# Variants of a minibinder against ribonuclease H

Target, ribonuclease H from Campylobacterota: MKNLTIYCDGACSGNPGRAGSGLALFYDEAKEPILIYGKYLESGTNNIAELNALLRALQIAYKNLDEYQNITIKTDSKYSLDSITKWAYNWERNGWKKKGGEIKNLELIKKSFNLYRHLKDRVSIEYVKGHAGVDGNELADEMARFAIRDRVVGWSRYNN

Starting binder: SRWERVIDEILRVVAAKTSTKAEYRGYKELAEAVLAEILAEFSAVGQMSPRTQKVYADLSSYVVILLILIEQ

Predicted complex (target, then binder):
Amino acid sequence: MKNLTIYCDGACSGNPGRAGSGLALFYDEAKEPILIYGKYLESGTNNIAELNALLRALQIAYKNLDEYQNITIKTDSKYSLDSITKWAYNWERNGWKKKGGEIKNLELIKKSFNLYRHLKDRVSIEYVKGHAGVDGNELADEMARFAIRDRVVGWSRYNN
Amino acid sequence: SRWERVIDEILRVVAAKTSTKAEYRGYKELAEAVLAEILAEFSAVGQMSPRTQKVYADLSSYVVILLILIEQ
């Protein structure tokens, strides 16, 4: 039985401001994590960066379903977690509307939710406390900050 | 129904993973067309049966999956 753990994190300098996303992938039996970063936005928000990171984690999870029996995504964003695993069910049932206004980040949420719903029997999304010394979360945070520093728009593997 | 036949075809195509990117785009457009039909009916009738809700959910998921297959 093989496990894959994916940490994802977003960063934003200001809100709104320059935003970027990062991931750390821990494949079972690999000595080192794979580090991924990108989705730089000149003017984004922390929530957009967090959702971009989570969506990428779900896409990677989908591509690894045949080889890895248990896949866990870890995020320090309660907003992303709750949006995708709790609130989106009701939003979909109500035609993607909510009382009191429009759903922010709707396209990212719909895409992530539709993928998550397909994956949820094989892939879990779990909360991890940010900035609390969790190595995978700190690596993902560093990658998000590097995406901003280097203005990396596409998804790239970080070497070294 | 026609909607369920569309789902069955897309399921088969996604599982096989042997189609071209152009073919996957065609299936994505087909899924989106059916989703538009379902939403138009929901707007007119004001409700969706449990069977229709499942078709909507399945096709919404397959649109995202087809995007992954197109982009790889």
């Amino acid at each position: 039985m093989k496990n894959l753990t994916i940490y994802c994190d977003g960063a934003c300098s200001g809100n709104p401001g320059r935003a970027g996303s990062g991931l750390a992938l821990f494949y079972d039996e690999a000595k080192e994590p794979i580090l991924i970063y990108g989705k730089y936005l000149e003017s984004g928000t922390n929530n957009i960066a967090e959702l971009n990171a989570l969506l990428r984690a779900l896409q990677i999870a989908y591509k690894n379903l045949d080889e890895y029996q248990n896949i866990t995504i870890k995020t320090d964003s309660k907003y992303s977690l709750d949006s995708i695993t709790k609130w989106a069910y009701n939003w979909e049932r109500n035609g993607w509307k909510k009382k009191g206004g429009e759903i922010k980040n709707l396209e990212l949420i719909k895409k992530s939710f539709n993928l998550y719903r397909h994956l949820k029997d094989r892939v879990s999304i779990e909360y991890v406390k940010g900035h609390a010394g969790v190595d995978g979360n700190e690596l993902a945070d560093e990658m998000a900050r590097f995406a901003i520093r280097d203005r990396v728009v596409g998804w790239s593997r970080y070497n070294n | 129904s026609r909607w369920e036949r569309v789902i069955d075809e897309i399921l088969r195509v996604v599982a096989a993973k042997t189609s071209t990117k152009a073919e996957y785009r065609g299936y994505k457009e087909l899924a989106e067309a059916v989703l538009a039909e379902i939403l138009a009916e929901f707007s007119a009738v004001g409700q969706m049966s449990p069977r229709t809700q499942k078709v909507y959910a399945d096709l919404s998921s397959y649109v995202v999956i087809l995007l992954i297959l197109i982009e790889q």

All structures and binding effects described here are computed, and none has been measured.

1. S60H and I65L alter binder helix 3, where Ser60 grazes target Asn114 and Arg117, and Ile65 rests against target Tyr62 and His118. Computed binding goes down sharply. The mutant cannot be placed reliably on the target. Histidine may crowd the interface, or leucine may fit the aromatic rings poorly, but the effects are not separable.

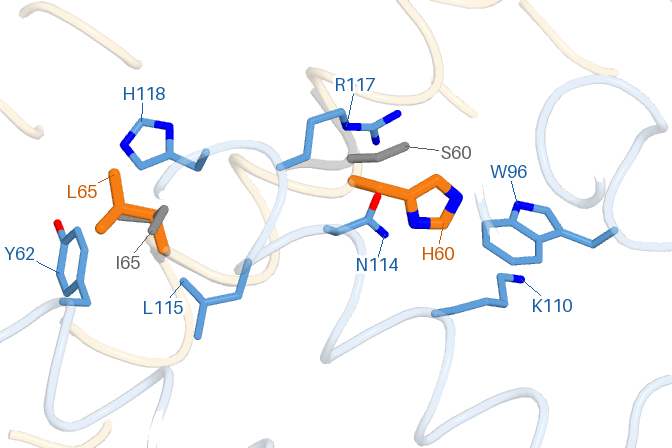
S60H and I65L overlaid on the parent's pose near target Tyr62, Asn114, Arg117 and His118, with old side chains gray, new ones orange and target residues blue. The close-ups each come from a single predicted structure, whose polar contacts are dashed; the discussion ignores those that don't recur across predictions.

2. S60V and I65V put valine at the same positions, beside target Asn114 and Arg117 and against target Tyr62 and His118, respectively. The calculation strongly disfavors the pair. Again no dependable pose emerges. Shortening Ile65 may weaken its packing, while a branched side chain may be awkward at position 60.

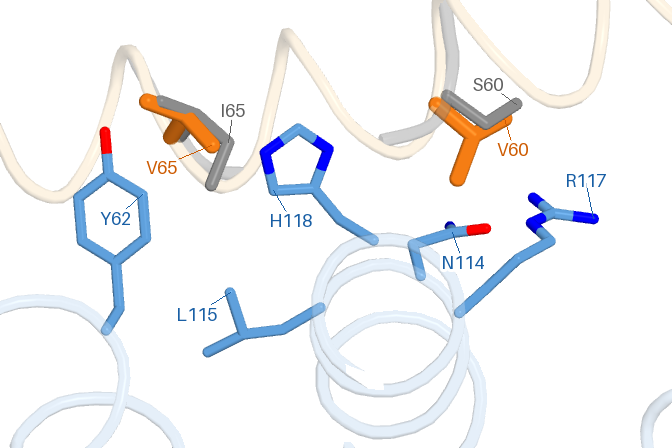
S60V and I65V overlaid on the parent's pose near target Tyr62, Asn114, Arg117 and His118.

3. G46R replaces a binder loop glycine that has no lasting contact with the target. By the model, this mutant is far less likely to bind. Its placement is uncertain, and the contacts do not explain the loss.

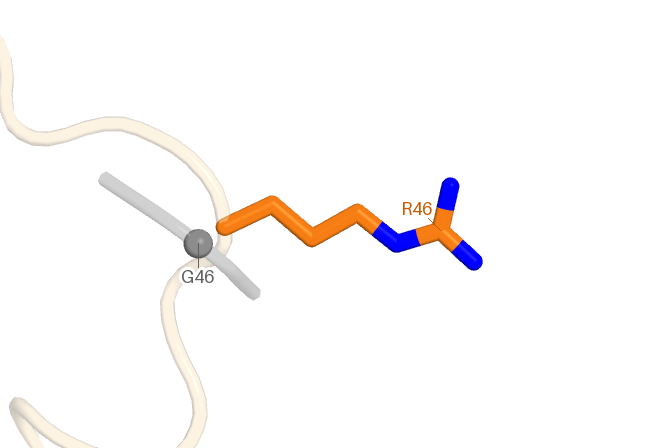
G46R overlaid on the parent's pose, with no target residue near enough to draw.

4. A57D changes a helix 3 alanine that lies against target Arg117 and hydrogen-bonds to it through the backbone. The mutant is far inferior by the score. No reliable complex is predicted. Although aspartate could pair with the arginine, target Glu92 is also nearby and may repel it.

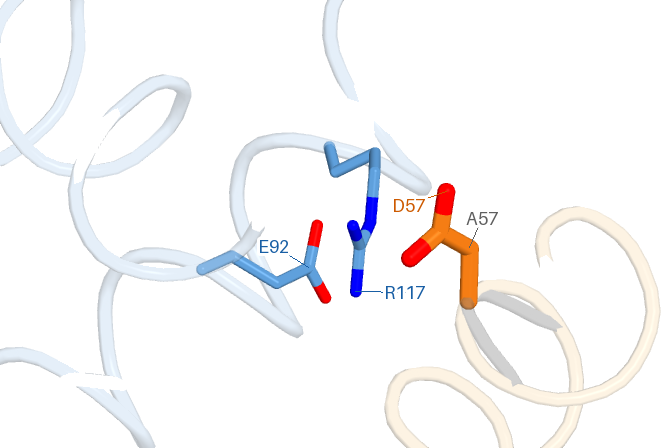
A57D overlaid on the parent's pose beside target Glu92 and Arg117.

5. L67E replaces a helix 3 leucine that only brushes target Lys111. Computed binding goes up greatly, and the mutant becomes the parent. Glu67 forms a salt bridge with that lysine, which probably anchors the helix. Elsewhere, binder Val45 now meets target Glu92 and binder Gly46 makes a backbone-to-backbone hydrogen bond with target Arg93, while binder Ala57 loses its hydrogen bond to target Arg117.

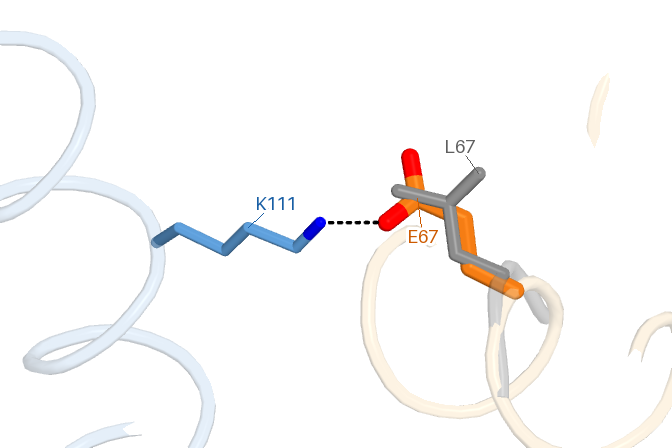
L67E beside target Lys111.

6. Y56N and A57D change helix 3 neighbors that lean on target Glu92 and Arg117, respectively. The pair is heavily disfavored by the calculation. Asp57 forms a salt bridge with target Arg117 but sits near the like charge of Glu92, and Asn56 makes no steady contact. The binder loop also releases target Glu92 and Arg93. Repulsion and lost packing plausibly outweigh the new bridge.

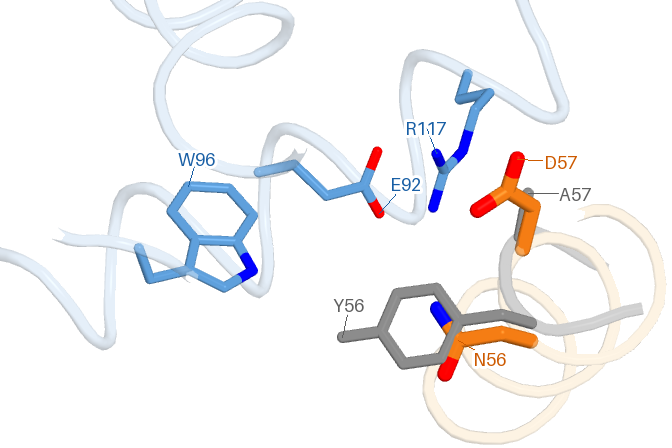
Y56N and A57D with target Glu92, Trp96 and Arg117.

7. S43T alters a loop serine that skims target Gly95, and A57Q enlarges the alanine against target Arg117. The model finds binding less likely. Thr43 has no stable contact, while Gln57 hydrogen-bonds to target Glu92 and, through its backbone, Arg117. However, binder Val45, Gly46 and Tyr56 lose their contacts with target Glu92 and Arg93, suggesting that the longer side chain displaces them.

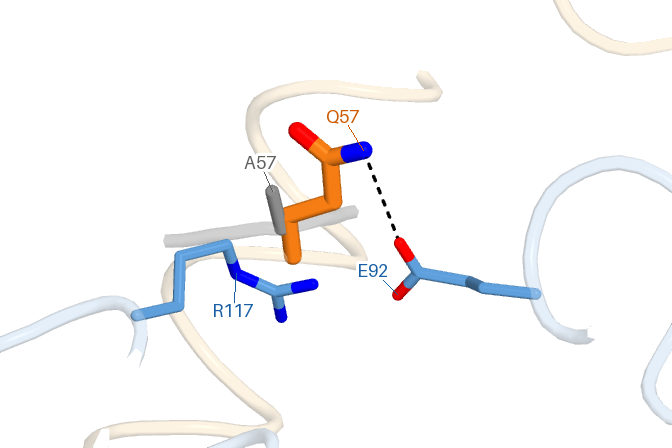
A57Q with target Glu92 and Arg117.

8. I7R changes a helix 1 residue with no steady target contact, and G46R changes the glycine now bonded to the backbone of target Arg93. The mutant is superior by the score, and both edits are carried forward. Arg46 keeps the backbone bond and Arg7 gains no contact, so neither clearly accounts for the gain. G46R alone was disfavored in mutant 3; it may be acceptable only once the loop is seated on the target, or in company with I7R.

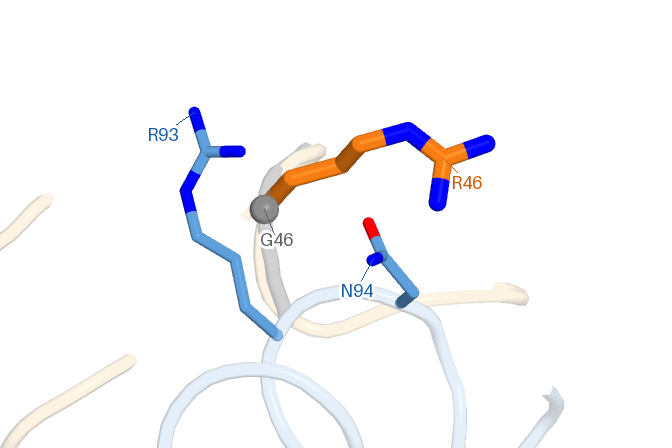
G46R beside target Arg93 and Asn94.

9. Y56F and Y62F remove the hydroxyls from two helix 3 tyrosines. Binder Tyr56 lies against target Glu92, and binder Tyr62 just reaches target His118. Computed binding goes down. Both phenylalanines preserve those contacts, so the hydroxyls appear to contribute something that the contacts do not reveal.

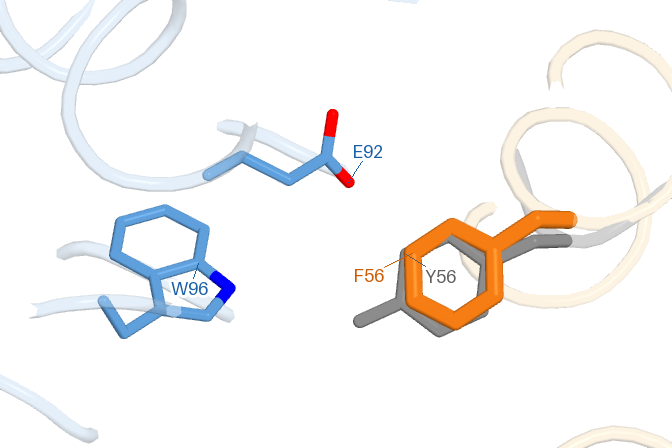
Y56F with target Glu92 and Trp96.

10. S60H replaces the serine near target Asn114 and Arg117, while I68E replaces a helix 3 isoleucine nestled among target Gln59, Tyr62, Lys63 and Leu115. Binding is much less likely, by the model. No trustworthy pose results. Burying a carboxylate in this partly nonpolar site is probably costly, although S60H, shared with mutant 1, could also be responsible.

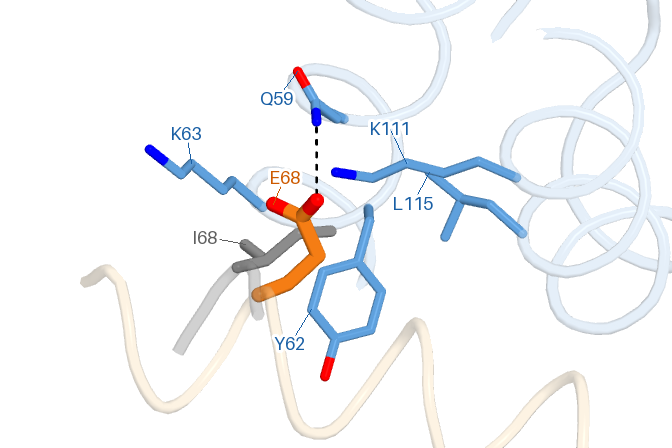
I68E among target Gln59, Tyr62, Lys63 and Leu115.

11. V45A and R46M alter the binder loop, where Val45 touches target Glu92 and Arg93, and Arg46 bonds to the backbone of the latter. The calculation disfavors this mutant. Met46 retains the bond and lies against target Arg93, but Ala45 no longer reaches Glu92. Lost valine packing is a plausible cause, though the arginine's removal may contribute.

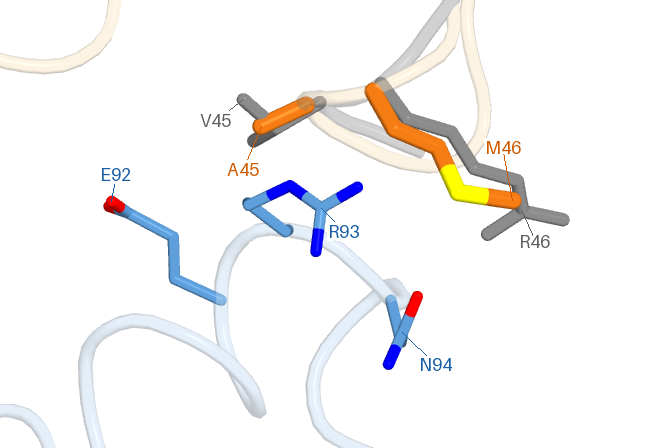
V45A and R46M with target Glu92, Arg93 and Asn94.

12. K17F replaces a binder loop lysine that forms a salt bridge with target Asp66. There is a large fall in computed binding. Phe17 settles against target Tyr62 instead, and binder Ile68 loses touch with target Lys63. Aromatic packing apparently cannot substitute for the charge pair.

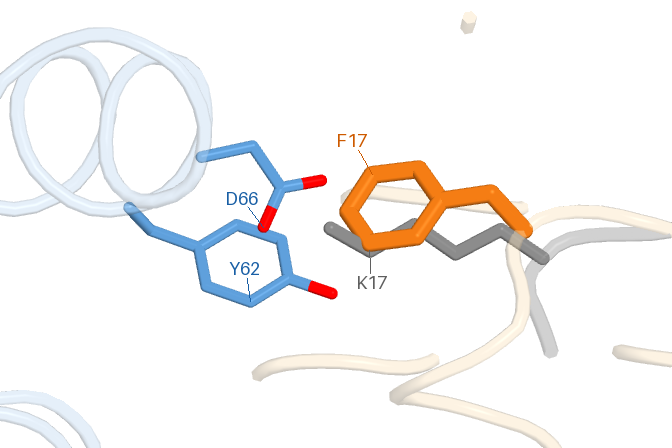
K17F with target Tyr62 and Asp66.

13. L11T changes a helix 1 leucine with no persistent target contact, and S43P changes the loop serine that grazes target Gly95. The calculation favors the mutant, which becomes the parent. Contacts at both positions are unchanged. Proline may stiffen the loop in a shape suited to the target, but its effect is not isolated from that of L11T.

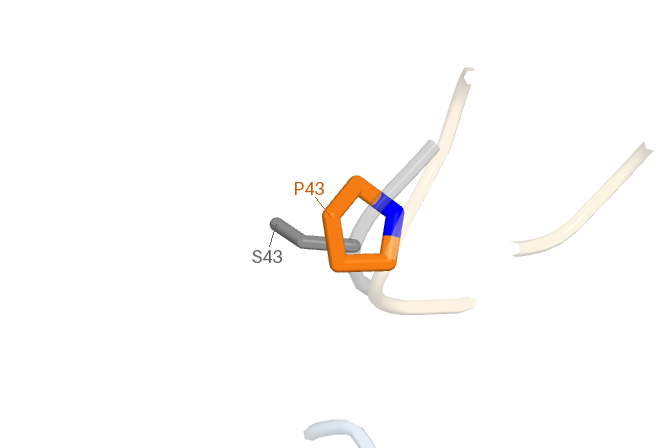
S43P, with no target residue near enough to draw.

14. L69M replaces a helix 3 leucine in glancing contact with target Tyr62. Computed binding is essentially unchanged, and the parent is retained. Methionine touches the ring just as lightly, consistent with a peripheral position that accepts either nonpolar side chain.

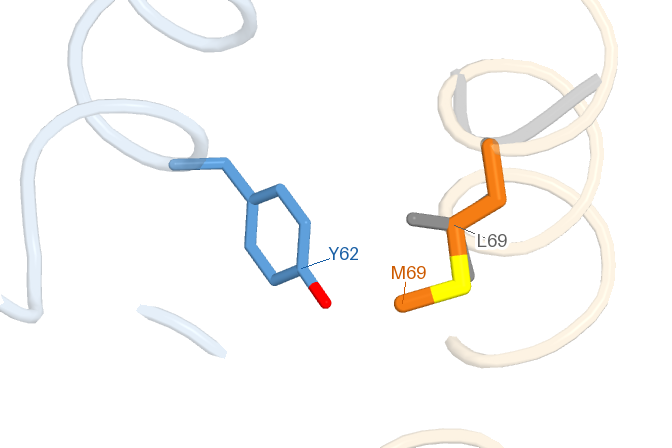
L69M beside target Tyr62.

15. A44R and A57L enlarge two binder alanines, one in the loop against target Asn94 and the other against target Arg117. By the score, the mutant is markedly inferior. Both contacts persist, and binder Ser61 and the Leu57 backbone gain hydrogen bonds to target Arg117. However, binder Val45 and Arg46 lose the backbone bonds they make to target Arg93 in the parent, and Arg46 loses its packing there. As in mutant 7, bulk at position 57 may unseat the loop.

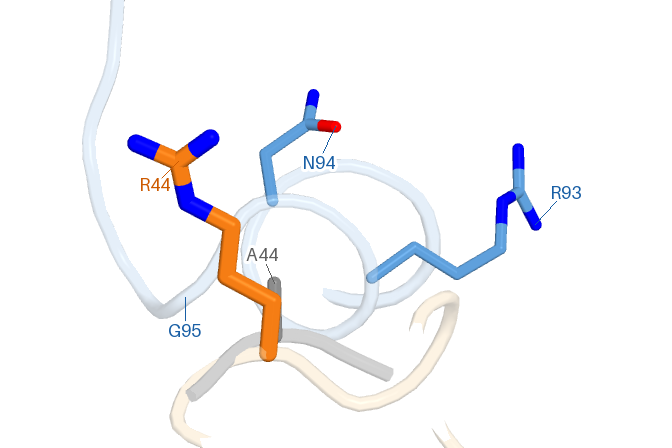
A44R with target Arg93, Asn94 and Gly95.

16. A57D and L69V change the alanine against target Arg117 and the leucine at the edge of target Tyr62. The mutant is less likely to bind, according to the model. Val69 falls out of contact, and Asp57 again pairs with target Arg117 while lying near Glu92. Every mutant containing A57D is disfavored, which suggests that this salt bridge does not repay the neighboring repulsion.

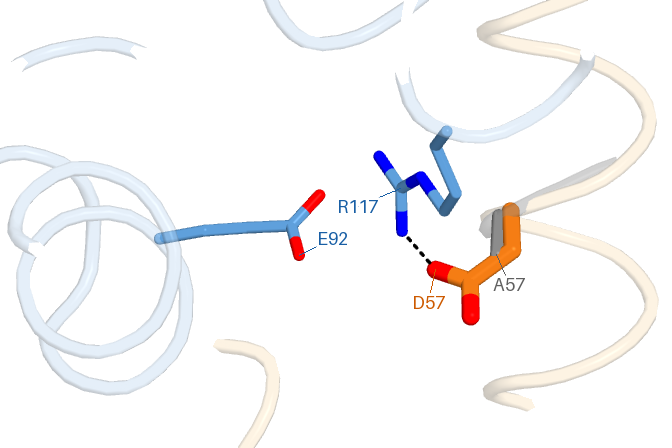
A57D with target Glu92 and Arg117.

17. V64L alters a helix 3 valine resting on target Lys111 and Leu115, and E67Q neutralizes the glutamate paired with that lysine. Computed binding declines. Gln67 has no steady partner and Leu64 loses target Leu115, although binder Arg46 gains a hydrogen bond to the backbone of target Arg93. Given mutant 5, the missing salt bridge is a likely contributor.

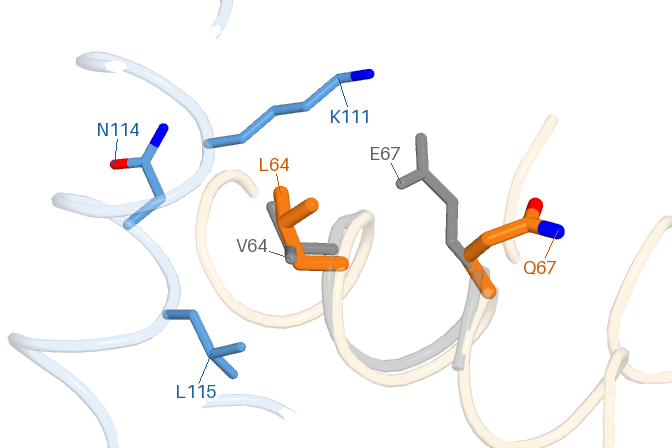
V64L and E67Q with target Lys111, Asn114 and Leu115.

18. R46Y replaces the loop arginine that lies along target Arg93, shares a backbone bond with it and hydrogen-bonds to target Asn94. The score is about level, so the parent stays. Tyr46 keeps the interactions with target Arg93 but not the bond to Asn94, implying that the latter is dispensable.

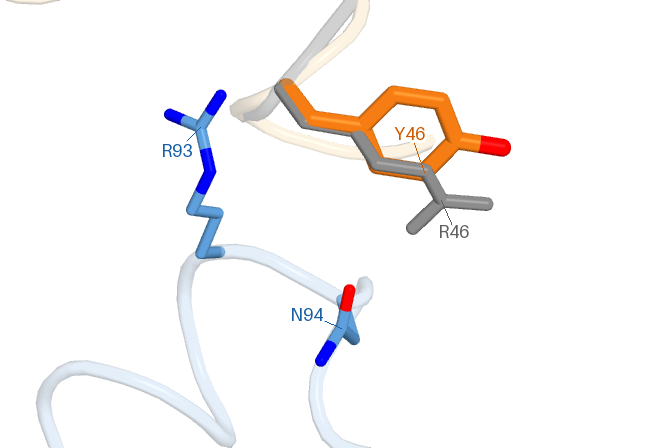
R46Y beside target Arg93 and Asn94.

19. A44I enlarges the loop alanine that contacts target Asn94. The calculation neither favors nor disfavors it, and the edit is not kept. Ile44 maintains the contact, and binder Gln53 gains a hydrogen bond to target Arg93. The position seems to have room for a larger side chain without rewarding it.

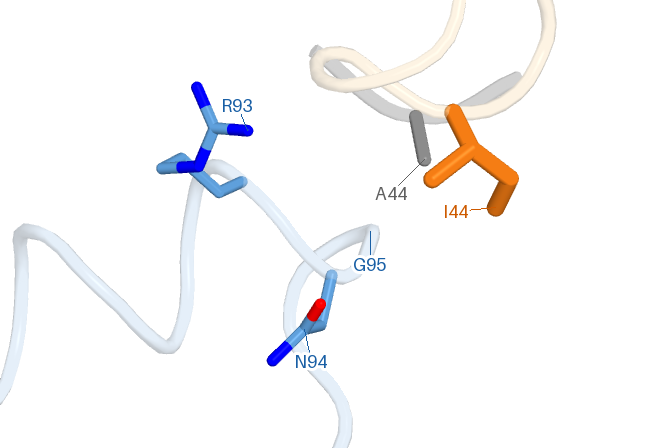
A44I with target Arg93, Asn94 and Gly95.

The best design overall is mutant 13, which carries I7R, L11T, S43P, G46R and L67E. By the model, it is far more likely to bind than the starting binder, and its interface is predicted with confidence.

Final binder: SRWERVRDEITRVVAAKTSTKAEYRGYKELAEAVLAEILAEFPAVRQMSPRTQKVYADLSSYVVILEILIEQ

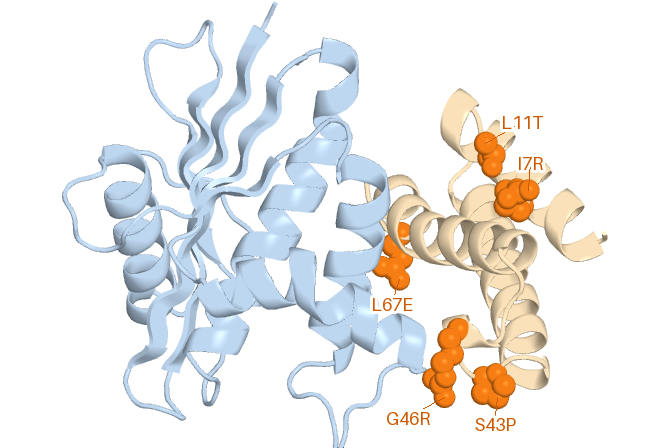
The final complex, with the target pale blue, the binder pale orange and side chains that differ from the start as orange spheres.

The predictions favor a nonpolar face on binder helix 3, with Val64, Ile65 and Ile68 covering the target surface around Tyr62, Leu115 and His118, and binder Ser61 hydrogen-bonding to the backbone of target Asn114. Complementary charges flank this face: glutamate at binder position 67 for target Lys111, and lysine at binder position 17 for target Asp66. Single edits support both pairs.

At the other end of the site, the predictions favor binder Tyr56 and Val45 against target Glu92, with the backbone of binder residues 45 and 46 bonded to target Arg93. In the seated loop, position 44 accepts alanine or isoleucine and position 46 accepts arginine or tyrosine, while proline at 43 is favored together with threonine at 11.

Binder position 57 fares best as alanine, since every mutant with an acidic or larger residue there is disfavored despite any new bonds. Paired edits also argue, less directly, against enlarging Ser60, placing a charge at 68 or reshaping the branched side chains at 45, 64 and 65.